The target is a tRNA and rRNA cytosine-C5-methylase from Flavobacteriaceae, possibly just one domain: MRFHHNLVQATVDALHNIFNDGKYADQAIQKILKRDTRWGSRDRGFIAETTYDIVRYKRLYAEIANVHEPFKPVDLWRMTAVWIVLKGHAVLHGKNITILLNDVLKVDLMS

The starting design is a 65-residue, three-helix minibinder: PLSEETRQGFYAFFSKFDIRQLKLVIMHLEDMKANMPDTPENRLSREINQMPLDVARQILAEKEA

Backbone model:
């Protein structure tokens, strides 16, 4: 599994803790960011920005992804995939978005 | 520069969307474009943002034909 898949999985796990387990967003993100010491500031920024934005605009991303509460892990992957397609380039600087899109598209097709 | 592989990735992703989902995506991307400053430092990001918008518009037109 590639490094970028790990970032998306971390985001999905944080969202699961927030939406389904009632955790406060800042605490859920802080816990997830400790998971892998190899993550640099860009990786931590991706996880934090994506998680907060999806929490803030939950209805928008759920509507675009056509998913409904309670969100299963696959639903959260789809919402995160929408975010990456719409905004991921600003965080990943172009080159990495192609790799991440391929990983996201493979997961979406599998579900 | 954006590749044809990237364009096809967007095409495959958006092809699974229905007309309602595509209209929501296009509205959001148009709003993002309207709010992105046209500066030299944003030029690459603006080009990258244009590709998913173009692809979503193409697929919407195909589905409405």

The site is largely helical and hydrophobic. The binder's F10, F13 and F14 gather around the target's V85. Its second helix runs across the target's E63, I64, L86 and K87, and its third meets the target's H89. Nothing here has been made or tested, so structures and outcomes alike are computed.

The first candidate changes F to A at position 10, F to M at 17 and L to A at 24, and is predicted to underperform the starting design. The old side chains cover the target's V85, L101, I64 and E63. The variant has no reliable pose, plausibly because so much hydrophobic surface is gone.

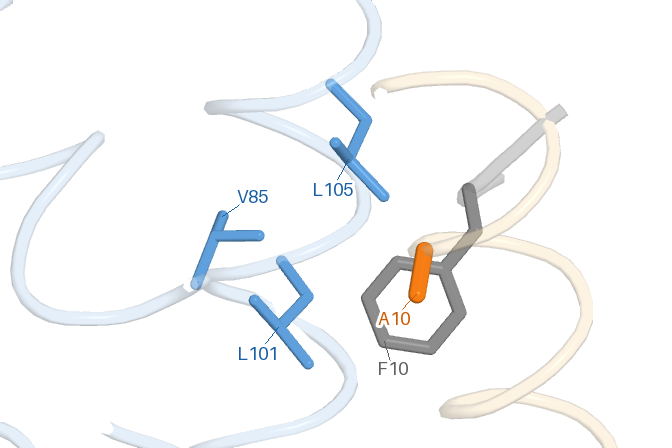
F10A beside the target's V85, L101 and L105, with the old side chain gray, the new one orange and target residues blue. Only one of the repeated predictions is pictured each time, with dashes for its possible hydrogen bonds; a bond that most other predictions lack is treated as absent in the text.

With S to K at position 45, predicted binding rises sharply. The serine grazes the target's H89 and the lysine holds no steady contact, so direct contacts don't explain it. Elsewhere, binder F14 gains the target's L86, while binder H28 packs against L60 and hydrogen-bonds to Y61. This becomes the working design.

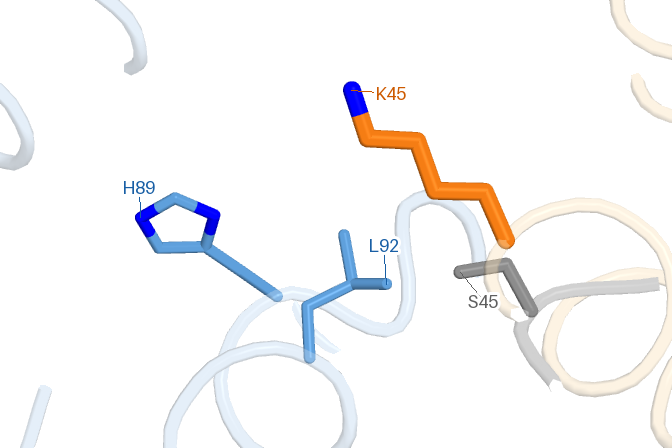
S45K near the target's H89 and L92.

Changing F to E at position 13, L to F at 24 and I to V at 48 is expected to cost much affinity. The pose shifts, and the shorter V48 trades the target's G88, V91 and L92 for H89. F24 adds the target's L60, but E13 puts a carboxylate against its V85 and L101, probably a poor match.

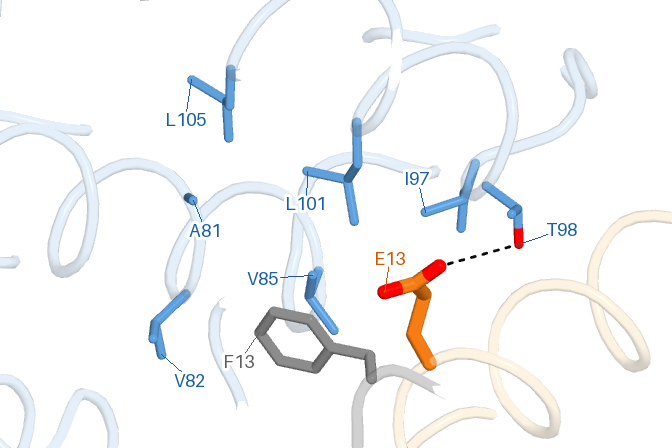
F13E among target residues including V82, V85 and L101.

T to I at position 6, F to Y at 14 and I to Q at 48 leave a far poorer predicted binder, with no dependable pose. T6 only brushes the target, whereas F14 lies on its V85 and L86, and I48 on V91 and L92. Polar groups may suit neither patch.

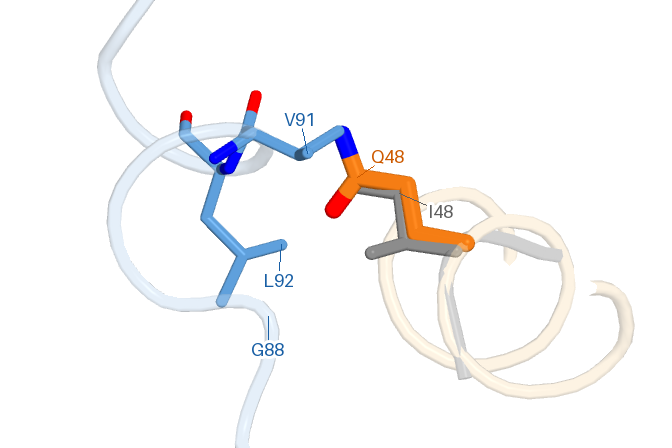
I48Q overlaid on the earlier pose, with the target's G88, V91 and L92.

K to G at position 16 underperforms the working design in the prediction. The lysine packs against the target's M110, which glycine cannot do, and glycine may also loosen the first helix. Binder H28 loses its hydrogen bond to the target's Y61.

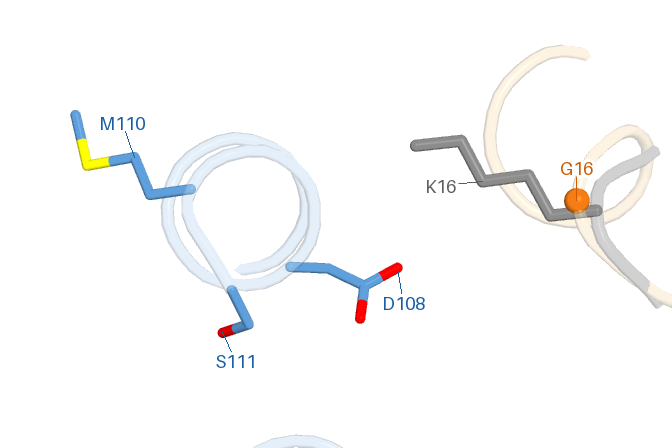
K16G beside the target's D108, M110 and S111.

For M to Q at position 32, computed binding goes down. Packing against the target's K87 gives way to a hydrogen bond with it, and binder H28 again lets go of Y61. The nonpolar contact may be worth more than an exposed hydrogen bond.

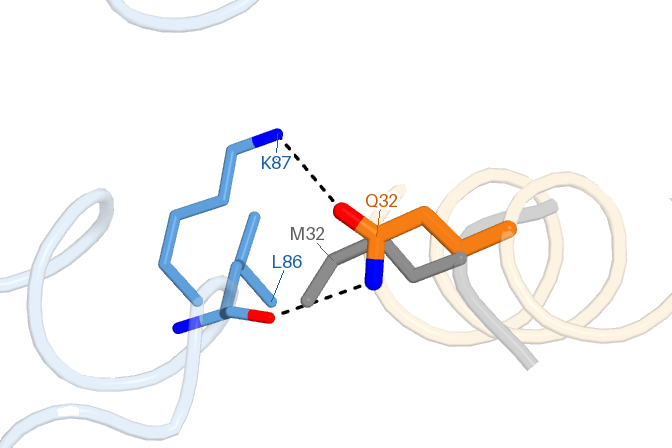
M32Q with the target's L86 and K87.

T to Q at position 6, F to W at 13 and Q to V at 21 are predicted to lose considerable affinity. The larger W13 reaches the target's I64, L105 and V107, but V21 cannot make glutamine's hydrogen bond to the I64 backbone. The pose shifts, and the binder's K16 leaves the target's M110.

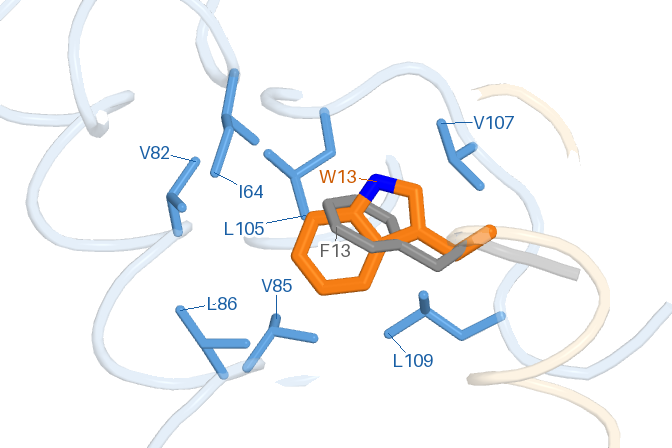
F13W, with the old binder overlaid on the new pose, among target residues including I64, V85 and L105.

E to Q at position 5, Q to N at 21 and I to W at 48 give a much poorer modelled binder with no convincing pose. Asparagine may be too short to reach the target's I64 backbone, and tryptophan too bulky against G88, V91 and L92.

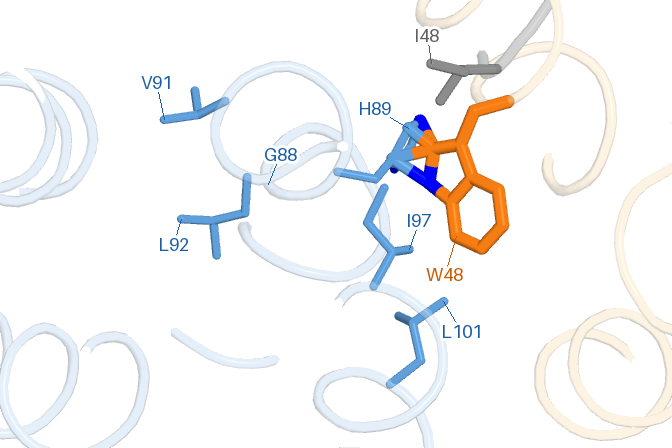
I48W near target residues including G88, V91 and L92.

A to M at position 12, L to N at 24 and L to Y at 29 are predicted to underperform badly, again without a trustworthy pose. A12 has no steady contact, but the leucines cover the target's E63, I64 and L86, so their replacement is the likelier cause.

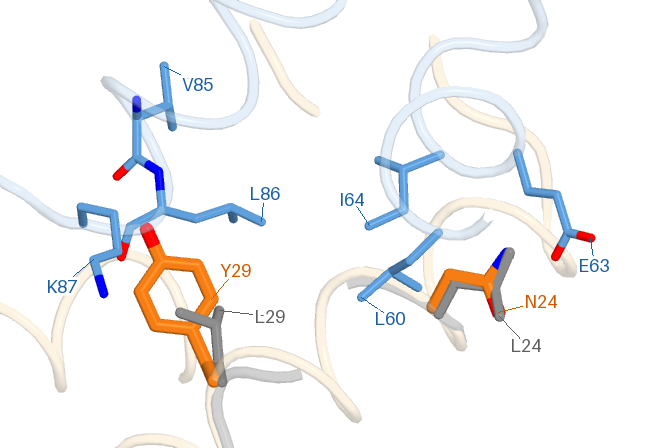
L24N and L29Y overlaid on the earlier pose, with target residues including E63, I64 and L86.

With L to I at position 24 alone, predicted binding falls steeply. Isoleucine still touches the target's E63 and I64, yet the pose shifts, and binder F14 loses L86 while binder V25 loses I64. Leucine's particular shape seems to matter, beyond its hydrophobicity.

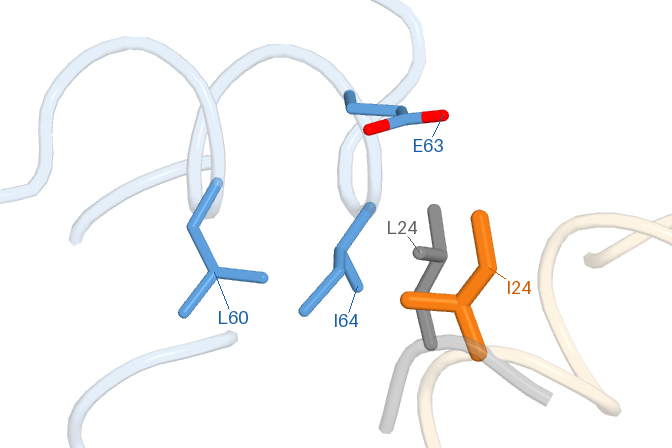
L24I against the target's L60, E63 and I64.

E to L at position 5 is expected to lose a great deal of affinity. The glutamate merely grazes the target's T98 and the leucine makes no lasting contact, which explains little. The pose moves, however, pulling binder F14, K16 and F17 off the target's L86, M110 and I64.

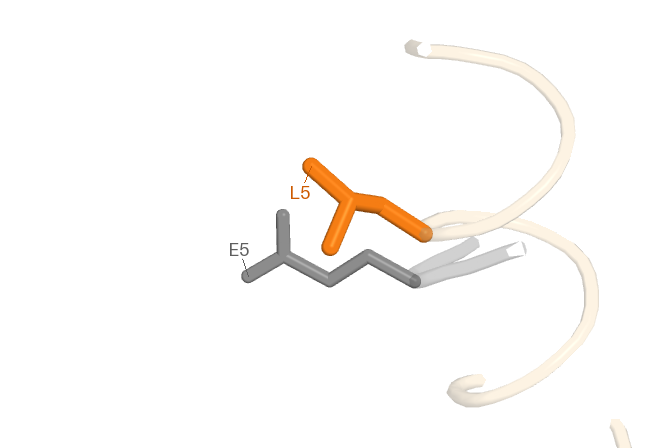
E5L, with the old binder overlaid on the new pose and no target residue close enough to draw.

T to V at position 6, F to Q at 10 and M to D at 32 make a poorer predicted binder. D32 forms a salt bridge with the target's K87, but Q10 gives up the aromatic packing on V85, and V6 makes only glancing contacts. The pose shifts, and the new charge pair apparently cannot compensate.

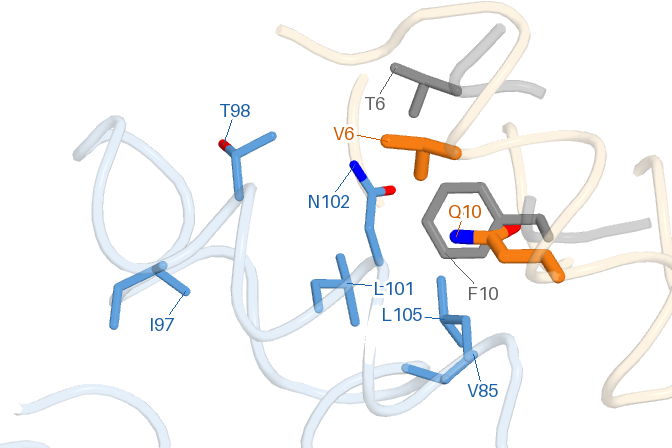
T6V and F10Q near target residues including V85, I97 and L101.

G to V at position 9, F to V at 14 and H to I at 28 fall far below the working design in the prediction, with no credible pose. Valine has less reach than F14 toward the target's V85 and L86, and isoleucine cannot replace the hydrogen bond from binder H28 to Y61. Either could contribute.

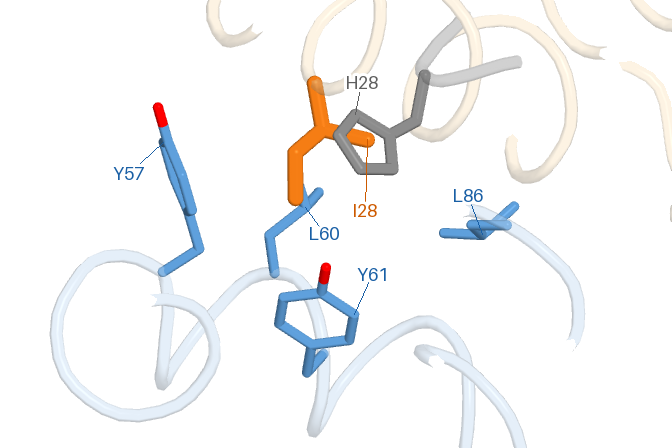
H28I with the target's Y57, L60, Y61 and L86.

For L to M at position 2, E to R at 5 and L to K at 24, computed binding drops heavily and no firm pose emerges. L2 and E5 are peripheral, while K24 brings a charge to where leucine covers the target's I64, perhaps unfavorably despite the neighboring E63.

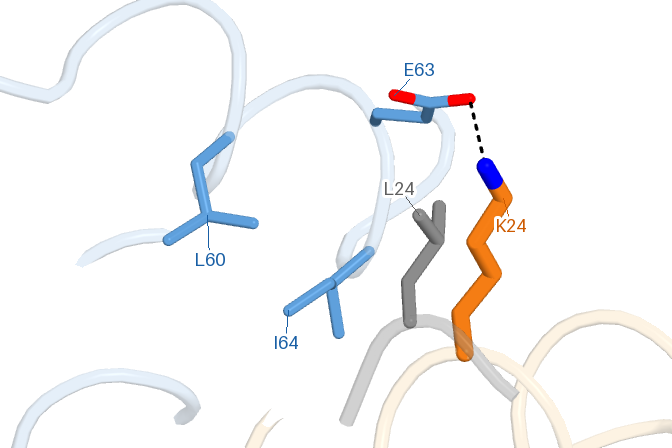
L24K beside the target's L60, E63 and I64.

F to D at position 10, F to H at 17 and L to M at 24 are expected to lose much affinity. In a shifted pose, D10 hydrogen-bonds to the target's H89 and H17 to its I64 backbone, while M24 trades I64 for L60. Hydrogen bonds seem a poor substitute for the phenylalanines' packing on the target's V85, I64 and M110.

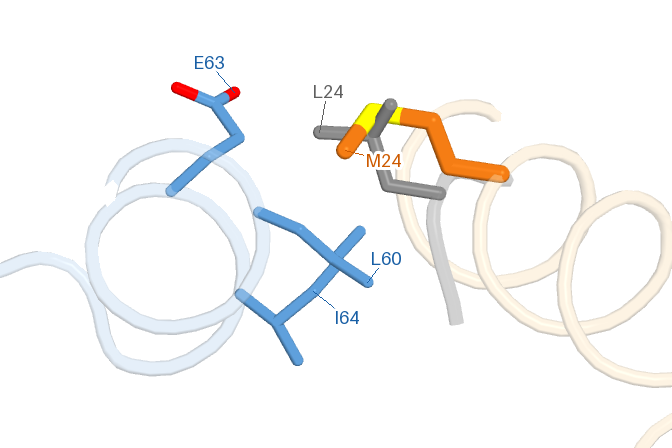
L24M with the target's L60, E63 and I64.

G to E at position 9, R to K at 46 and P to Q at 52 give a far better predicted binder. Where glycine only skims the target's L101, E9 packs along N96 and I97, hydrogen-bonding to N96 and the I97 backbone. Q52 replaces a faint contact with the target's V85 by packing on L86 and bonding to its backbone. Position 46 has no steady contact either way. The new polar anchors plausibly help, though no edit is isolated, and all three enter the working design.

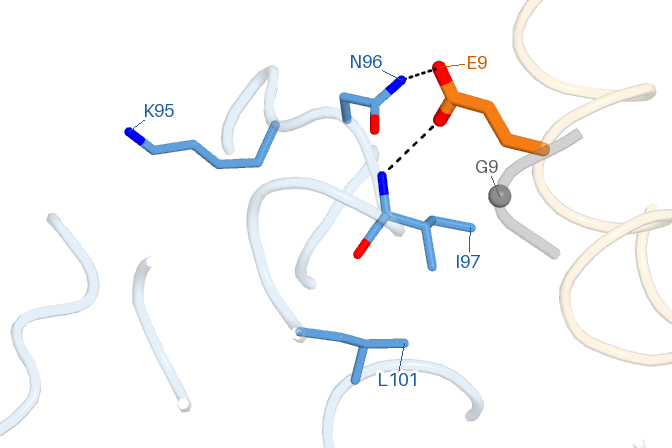
G9E beside the target's K95, N96, I97 and L101.

On this background, E to L at position 5 is predicted to parallel the working design and is not kept. Neither side chain holds a target contact. The same edit was costly earlier, so its effect appears to depend on the rest of the interface.

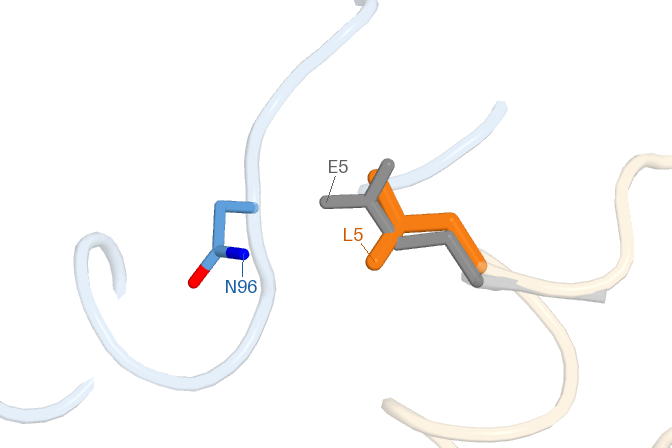
E5L near the target's N96.

With E to L at position 9, M to I at 32 and K to S at 45, predicted binding declines. L9 loses the hold on the target's N96 and I97, and binder F10 and F13 also leave I97. S45 only brushes the target's L92, on which the lysine now packs. I32 adds the target's L86, seemingly too little to make up the difference.

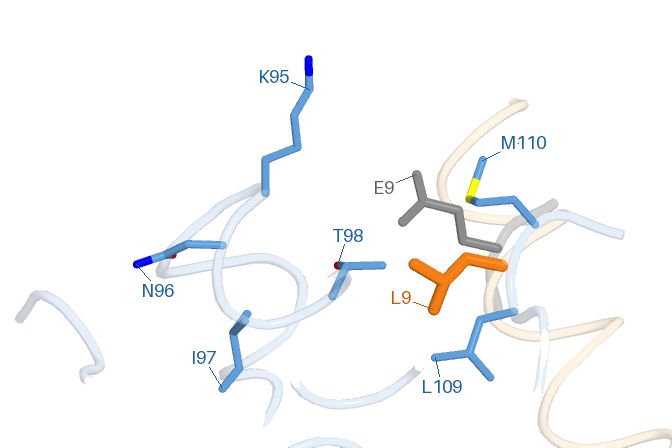
E9L near target residues including K95, N96 and I97.

The best design carries G9E, S45K, R46K and P52Q, and is predicted to bind far better than the start: PLSEETRQEFYAFFSKFDIRQLKLVIMHLEDMKANMPDTPENRLKKEINQMQLDVARQILAEKEA

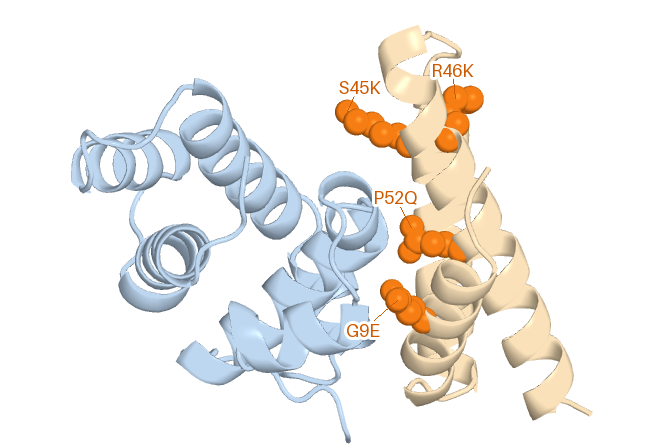
The final complex, target pale blue and binder pale orange, with side chains that differ from the start as orange spheres.

The predictions favor a hydrophobic center: binder F10, F13 and F14 over the target's V85, L86, I97 and L101, binder F17 and L24 on I64, binder L29 on L86, and binder I48 on V91 and L92. Around it they favor long side chains that both pack and hydrogen-bond, with E9 at the target's N96 and I97, Q21 at the I64 backbone and Q52 at the L86 backbone. The binder's H28 bonds to the target's Y61, and its R20 pairs with E63.

Single edits support keeping K16 against the target's M110, leucine at 24, M32 against K87, and lysine at 45, which ends up on L92. The other preferences rest on combined edits and modelled contacts. The predictions discourage shrinking the central side chains, making them polar or charged, and trading packing for an exposed hydrogen bond or salt bridge.